Side-chain replacements in an antibody Fv against a Bacillus WYL domain-containing protein

The target is a WYL domain-containing protein from Bacillus, and the sequence shown may be a single domain of it.

Target sequence: MNTFQLQFQRLLEKDQAAEIIYLASNGELSHRVIHVKEVTPYYIRAYCNLRKTTRTFSLQNILSVFPKQAKRISPHHVAAW

Starting Fv, with the heavy and light chains each numbered sequentially: VH: QVHLVQSGAEVKEPGSSVTVSCKASGGSSGLIVVSWVRQAPGQGLEWMGGILLNNGQTTSAQRFQGRVTFTADESTTTVYMDLSSLRSDDTAVYYCARQDLEDEDSPSDEEDEMKISWGQGTLVTVSS VL: EIVMTQSPATLSLSSGERATLSCRASRSVGKALAWYQQKPGQAPRLLIYDASTRATGFSARFAGSGSGTEFTLTISSLQSEDSAIYYCQQLSSLTPLTFGQGTKVEIK

Predicted structure:
């Protein structure tokens, strides 16, 4: 079982964003902020901040996953996402 | 549009094996996942596993591990499910279901919709 | 394994009534929840994915909602062609990708 699959499941359960490094088929690397919607043994479907819509990422092409700490809104600290 | 045609109904003896084929016509590039789902008479749907055609990766539900094998023949656009050591409770209609997904490599910024094409189903009857 | 439980088992309603089908997961699946429609003698059809996104080819009468462990499929004005068995399925990752046992919708 792919260890990222379990990590994505946990992120999905917590509704927690993640940063990933994705390897395109042409060998280019990209850094993405994603919000996971679906996890399967083969791929994830996630809202991608870069693309501003839901995209499919092949699990085998995800090189790293970093859970993103949720931004908390406080009375004196409001930020746009 | 992807059209899936499965092999015909089979009657099998307990302890034997069956191969169900699923041939695609049409289809696209991108990520292609073929899943297998069975349905015993009068019962619900049961996910068995599947295959990612792009690299041949397979996954099966634990209850079928050791008995089920998924393979593909790229030249004929056909996927196969082999189920061995058949018993009477394997009597079911077996469906292939195919997803053609836009990999993130796609140059389009369009949303990747979830679309599933289903085969017509294959009845496998294991005599009691 | 994540167990998906649907209720009721059978829902008998008159044409034009609102049907409400429930699906509960044994642990959170976020919004990774699909609904399928299956008519007698036919393969299932994808109806709803991502908990609330309607698949192409289904009327706006069908609506999905929920997240986490509780999900609902609503048919706002039941038509005769909606008579079918409806299944939910979780897509939150761990194999197997389990289905609920189904809810049969009948027109009185």
């Amino acid at each position: 079982m792919n260890t990222f699959q379990l990590q994505f499941q946990r992120l999905l359960e917590k509704d927690q964003a993640a940063e990933i490094i994705y390897l395109a088929s042409n060998g280019e690397l990209s850094h993405r902020v994603i919000h996971v919607k679906e996890v399967t043994p083969y791929y994830i479907r996630a809202y991608c901040n870069l693309r501003k819509t839901t995209r499919t990422f092949s699990l085998q092409n995800i090189l790293s996953v970093f859970p993103k700490q949720a931004k908390r809104i406080s009375p004196h600290h409001v930020a746009a996402w | 549009q992807v059209h899936l045609v499965q092999s015909g109904a089979e009657v099998k003896e307990p302890g034997s094996s069956v191969t169900v084929s699923c041939k695609a016509s049409g289809g696209s590039s991108g990520l292609i996942v073929v899943s297998w789902v069975r349905q015993a008479p009068g019962q619900g749907l049961e996910w068995m596993g599947g295959i990612l055609l792009n690299n041949g990766q397979t996954t099966s539900a634990q209850r079928f591990q050791g008995r089920v094998t998924f393979t593909a023949d790229e030249s004929t656009t056909t996927v196969y499910m082999d189920l061995s050591s058949l018993r009477s409770d394997d009597t079911a209609v077996y469906y292939c279901a195919r997803q053609d997904l836009e990999d993130e490599d796609s140059p389009s910024d369009e949303e990747d919709e979830m679309k599933i094409s289903w085969g017509q189903g294959t009845l496998v009857t294991v005599s009691s | 394994e994540i167990v998906m439980t649907q209720s009721p088992a059978t829902l008998s309603l008159s044409s034009g009534e609102r049907a409400t089908l429930s699906c509960r997961a044994s642990r959170s699946v976020g919004k990774a929840l699909a609904w399928y429609q299956q008519k007698p003698g036919q393969a299932p059809r994808l109806l709803i994915y991502d908990a609330s996104t309607r698949a192409t080819g289904f009327s706006a009468r069908f609506a999905g909602s929920g997240s986490g462990t509780e999900f609902t499929l609503t048919i706002s004005s039941l038509q005769s062609e909606d008579s079918a068995i409806y299944y939910c399925q979780q897509l939150s990752s761990l194999t197997p990708l389990t289905f609920g046992q189904g809810t049969k919708v009948e027109i009185k």

Every structure and binding outcome described here comes from computational prediction, and none has been measured.

Trial 1 makes the replacement heavy E104Y in CDR-H3, and the variant is predicted to bind more weakly than the parent, meaning the best design so far. Heavy Glu104 forms salt bridges with target Arg32, Arg51 and Arg55, lies against target Tyr22 and Phe57, and pairs its backbone with that of target Thr56. The variant cannot be placed reliably on the target, so its contacts are unknown. A neutral tyrosine presumably cannot stand in for a carboxylate among these arginines. The starting design remains the parent.

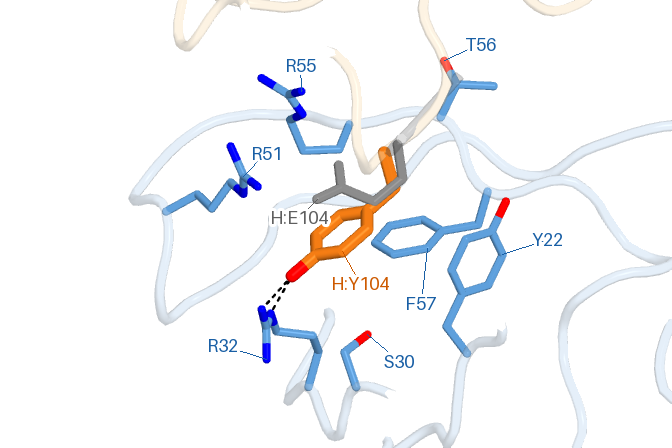
Heavy E104Y, with the old side chain in gray, the new one in orange, and target residues including Arg32, Arg51 and Arg55 in blue. Here and below, any dashes link polar atoms that lie close in one sampled model; the text goes by what most predictions agree on, which may be fewer bonds.

In trial 2, light L94H in CDR-L3 gives a design that is predicted to bind more weakly. Light Leu94 rests against target Met1, Leu6 and Gln9, whereas histidine only grazes Gln9. The more polar ring appears to give up the hydrophobic contact with methionine and leucine without making another in its place, and the replacement is dropped.

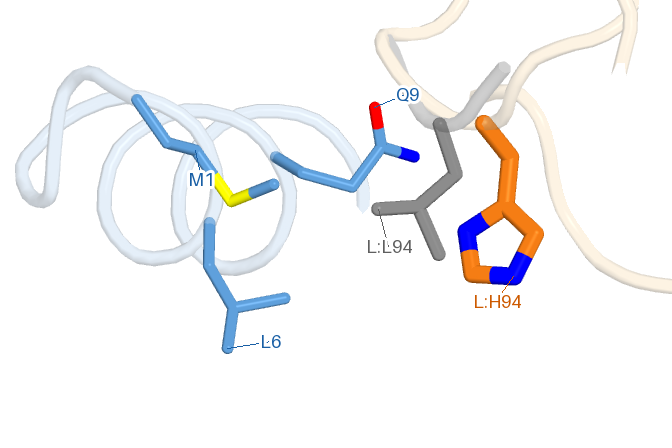
Light L94H beside target Met1, Leu6 and Gln9.

Trial 3 introduces light S93P, also in CDR-L3, and binding is predicted to weaken. Light Ser93 fits against target Gln5, Gln9 and Val39, and its backbone hydrogen-bonds to Gln5 and to the backbone of Val39. No dependable model of the proline complex emerges. Proline lacks an amide hydrogen and restricts the main chain, and either property could disturb a contact made through the backbone. Serine stays.

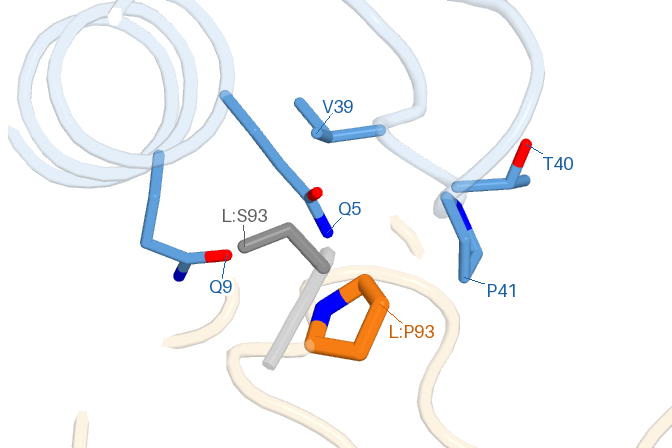
Light S93P with target Gln5, Gln9, Val39, Thr40 and Pro41.

With heavy E111Y in CDR-H3, the design of trial 4 is predicted to bind about as tightly as the parent. Glutamate and tyrosine both lean on target Thr54. In this parent the contact seems indifferent to whether the side chain is acidic or aromatic, and the replacement is not carried forward.

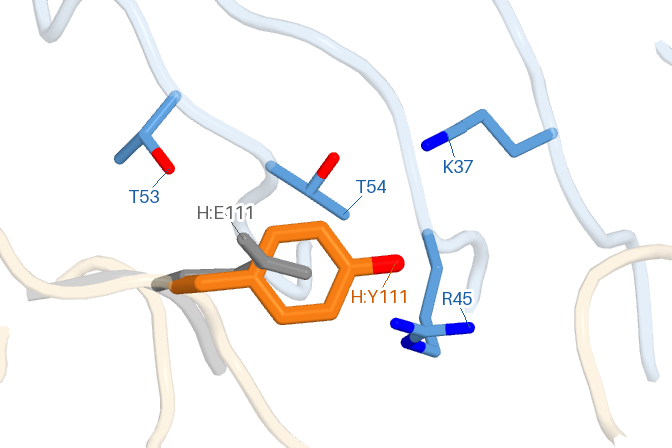
Heavy E111Y near target Lys37, Arg45, Thr53 and Thr54.

Trial 5 tests heavy V33L in CDR-H1, which is predicted to make the Fv bind more weakly. Both side chains sit against target Tyr42 and Tyr43. The variant even adds a hydrogen bond from the backbone of heavy Thr59 to target Tyr42 and a contact between light Leu97 and target Thr40, so the contacts do not explain the loss. The longer leucine may fit less comfortably against the aromatic rings than the compact valine, which is retained.

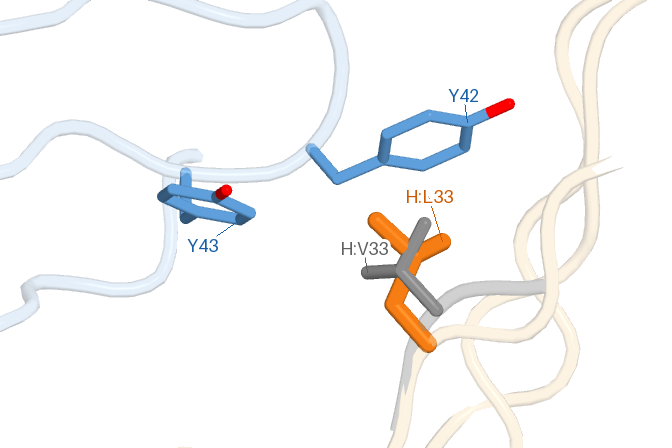
Heavy V33L against target Tyr42 and Tyr43.

Trial 6 combines heavy N55Y in CDR-H2 with heavy E104F in CDR-H3, and the result is predicted to bind much more weakly. In the parent, heavy Asn55 hydrogen-bonds to target Gln60, while heavy Glu104 engages the target's arginine cluster. The model is too uncertain to show where either new ring goes. Loss of the negative charge probably contributes, as with E104Y, but the share due to each replacement is unresolved. Neither is kept.

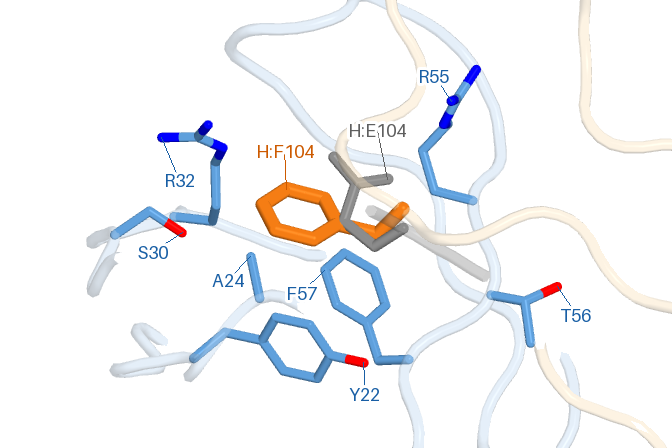
Heavy E104F among target residues including Tyr22, Arg32, Arg55 and Phe57.

Heavy D105N in CDR-H3 and light A32S in CDR-L1 come together in trial 7, and far weaker binding is predicted. Heavy Asp105 touches target Ala24 and hydrogen-bonds to both the side chain and backbone of target Ser25, while light Ala32 meets target Leu12. The variant has no trustworthy bound structure. Asparagine removes a charge and turns an acceptor into a donor, and serine puts a hydroxyl beside a hydrophobic residue. Either could be costly despite the small change in size, and the parent stands.

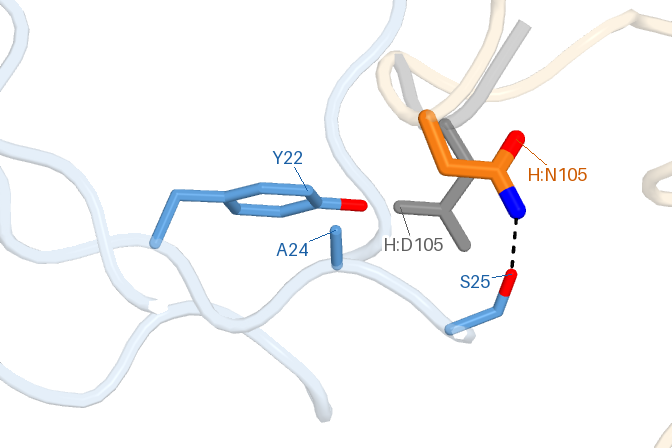
Heavy D105N with target Tyr22, Ala24 and Ser25.

Trial 8 pairs heavy D103G in CDR-H3 with light G30V in CDR-L1, giving a variant that is predicted to bind more weakly. Heavy Asp103 hydrogen-bonds to target Tyr22, and light Gly30 only brushes target Leu12. How the variant sits on the target is uncertain. A new glycine may loosen the heavy loop, or valine may crowd or strain the light loop, but the trial cannot separate these possibilities. Both replacements are discarded.

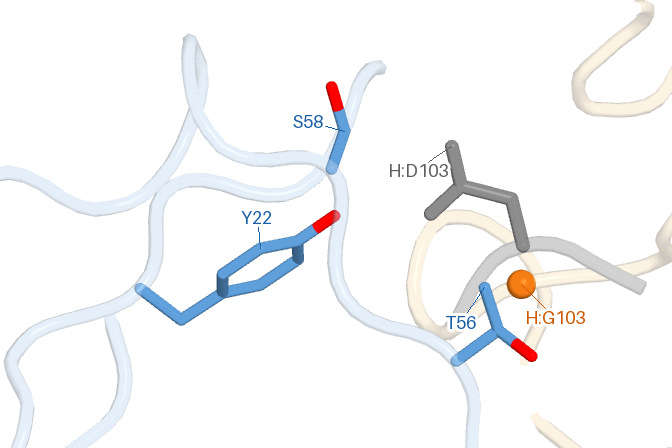
Heavy D103G near target Tyr22, Thr56 and Ser58.

In trial 9, the Fv carrying light S93I is predicted to bind more weakly than the parent. Isoleucine keeps the contacts with target Gln5, Gln9 and Val39 and also reaches Leu6, but the backbone hydrogen bonds to Gln5 and Val39 disappear. Together with the proline result, this suggests that main-chain geometry matters more here than added hydrophobic surface. Light Ser93 is again retained.

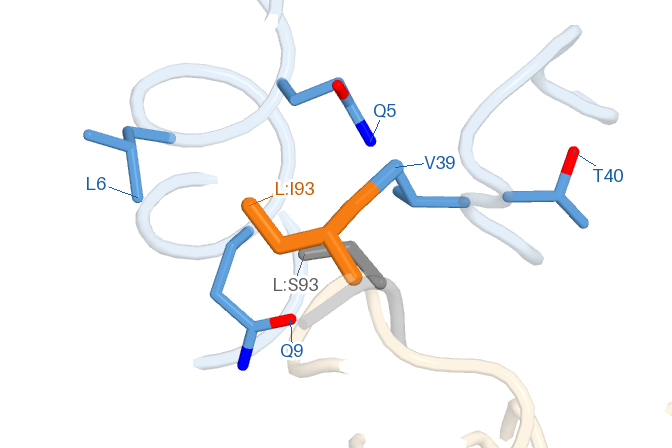
Light S93I with target Gln5, Leu6, Gln9, Val39 and Thr40.

Trial 10 places heavy L31F in CDR-H1, and the design is predicted to bind much more weakly. Heavy Leu31 lies against target Ser58, whereas the phenylalanine variant yields no reliable complex to inspect. One reading is that the site has room for an aliphatic side chain but not for a larger, rigid ring. The parent keeps its leucine.

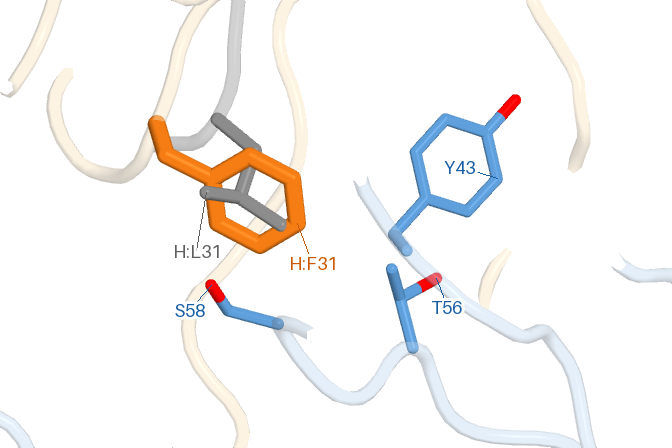
Heavy L31F beside target Tyr43, Thr56 and Ser58.

The framework replacement light Y49D, in trial 11, leaves predicted binding essentially unchanged. Light Tyr49 rests on target Arg45, and aspartate turns this into a salt bridge while bringing its charge close to target Glu38. Elsewhere, light Asp50 gains a salt bridge with target Lys37, light Ala32 meets target Glu38, and heavy Glu104 loses its backbone hydrogen bond to target Arg51. Gains and penalties plausibly cancel on this patch of mixed charge, and the replacement is not adopted.

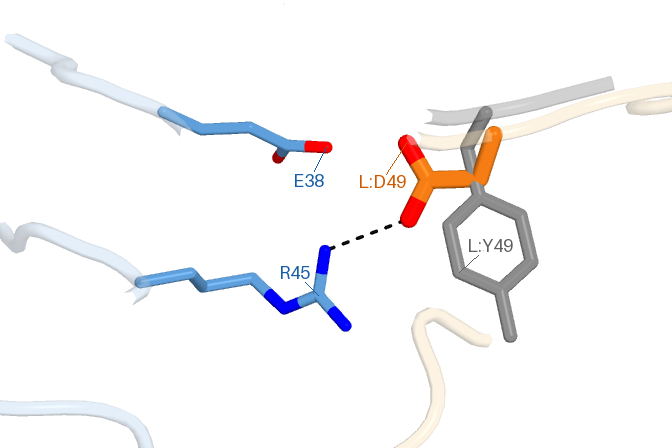
Light Y49D with target Glu38 and Arg45.

Trial 12 makes heavy D112E in CDR-H3, and the variant is predicted to bind more tightly. Heavy Asp112 hydrogen-bonds to target Thr56 and, through its backbone, to target Arg45 and Thr54. Glutamate keeps only the bond to Thr56, and the surrounding contacts shift. The backbone of heavy Pro107 now bonds to target Arg51, heavy Met114 settles against target Arg45, and light Asp50 forms a salt bridge with target Lys37. In exchange, heavy Glu104 no longer packs against target Arg51, heavy Glu110 loses its backbone bond to target Arg55, and heavy Glu111 leaves target Thr54. The extra methylene may let the loop sit more favorably while preserving its charge. This variant becomes the parent.

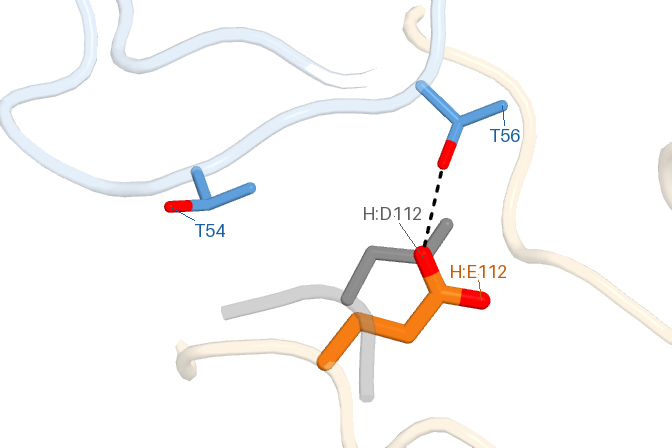
Heavy D112E near target Thr54 and Thr56.

Adding heavy D103E in trial 13 gives a design that is predicted to bind more tightly than the new parent. The hydrogen bond from aspartate to target Tyr22 is lost, and glutamate makes only glancing contact with target Ser25, Arg55 and Thr56. The neighboring heavy Glu104 also gives up its packing against target Arg32 and Arg55 and its backbone pairing with target Thr56. These changes do not account for the gain, although they suggest that the Tyr22 bond is dispensable and that its loss alone would be a poor explanation for trial 8. The replacement is carried forward with heavy D112E.

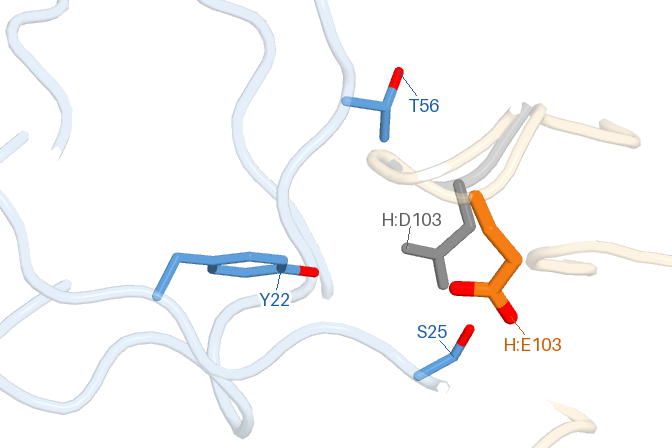
Heavy D103E with target Tyr22, Ser25 and Thr56.

Trial 14 introduces heavy E104G, and weaker binding is predicted. In the current parent, heavy Glu104 forms salt bridges with target Arg32 and Arg51, lies against target Tyr22 and Phe57, and bonds through its backbone to target Arg51 and Arg55. Glycine offers only backbone hydrogen bonds, to target Arg32 and Thr56. Heavy Glu102 picks up contacts with target Arg55 and Thr56, and heavy Leu31 with Thr56, while heavy Ser108 loses a backbone bond to target Arg51. Every replacement tried at heavy position 104 removes the carboxylate, which makes the lost salt bridges a likelier common cause than side-chain size. The parent is unchanged.

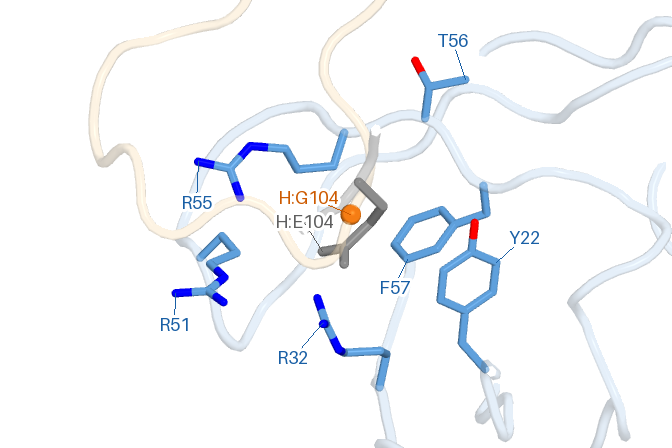
Heavy E104G among target Tyr22, Arg32, Arg51, Arg55, Thr56 and Phe57.

In trial 15, light L94T and light P96Q are made together in CDR-L3, and the Fv is predicted to bind more tightly. Light Leu94 touches only target Gln9 in this parent, whereas threonine sits against target Gln5 and Thr40. Neither proline nor glutamine at light position 96 contacts the target consistently. Nearby, light Ser92 gains a backbone pairing with target Val39 and light Leu97 meets target Pro41, although light Asp50 stops packing against target Lys37. The smaller threonine, the removal of proline's constraint, or both may let the loop lie more closely along the target. Neither replacement is tested alone, and both are kept.

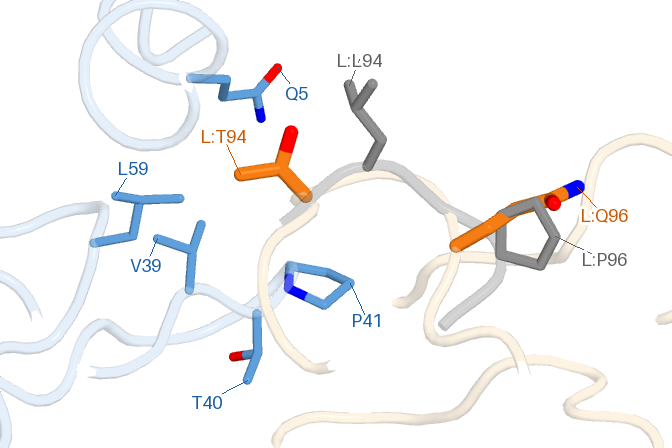
Light L94T and P96Q, with the old binder overlaid on the new pose, near target Gln5, Val39, Thr40, Pro41 and Leu59.

The best design overall is that of trial 15, which carries heavy D103E and D112E and light L94T and P96Q. It is predicted to bind much more tightly than the starting Fv, and its interface is modelled with confidence.

Final Fv: VH: QVHLVQSGAEVKEPGSSVTVSCKASGGSSGLIVVSWVRQAPGQGLEWMGGILLNNGQTTSAQRFQGRVTFTADESTTTVYMDLSSLRSDDTAVYYCARQDLEEEDSPSDEEEEMKISWGQGTLVTVSS VL: EIVMTQSPATLSLSSGERATLSCRASRSVGKALAWYQQKPGQAPRLLIYDASTRATGFSARFAGSGSGTEFTLTISSLQSEDSAIYYCQQLSSTTQLTFGQGTKVEIK

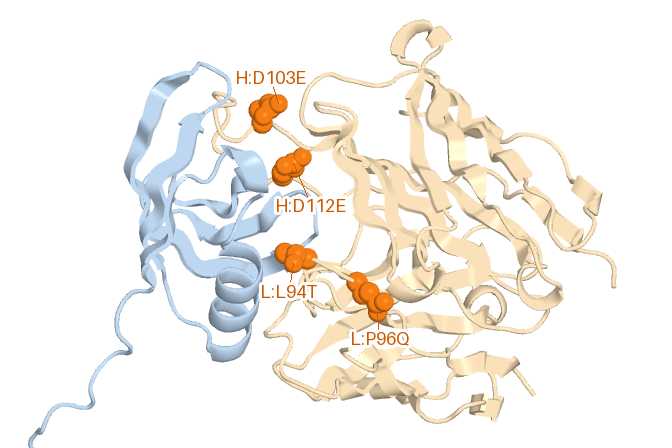
The whole final complex, with the target in pale blue, the binder in pale orange and the side chains that differ from the start as orange spheres.

The predictions favor an acidic CDR-H3 facing target Arg32, Arg51 and Arg55. Heavy Glu104 is its best-supported anchor, joined by a salt bridge from heavy Asp109, backbone hydrogen bonds from heavy Ser106 and Ser108, and heavy Asp105 at target Ser25. Glutamate is preferred to aspartate at heavy positions 103 and 112, probably through an effect on the loop, since neither makes a steady contact in the final model. At heavy positions 31 and 33, the modest aliphatic side chains of leucine and valine suit the surface formed by target Tyr42, Tyr43, Thr56 and Ser58.

On the light chain, the predictions favor a CDR-L3 whose backbone can pair with target Val39, with serine at position 93 and the combination of Thr94 and Gln96. Light Asp50 already reaches target Lys37 and Arg45, and a further acid at light position 49, near target Glu38, brings no predicted benefit. The changes to avoid are removing the charge at heavy position 104, enlarging heavy Leu31 or Val33, and placing proline or isoleucine at light position 93 or histidine at light position 94. Heavy D105N with light A32S, and heavy D103G with light G30V, are likewise disfavored as pairs.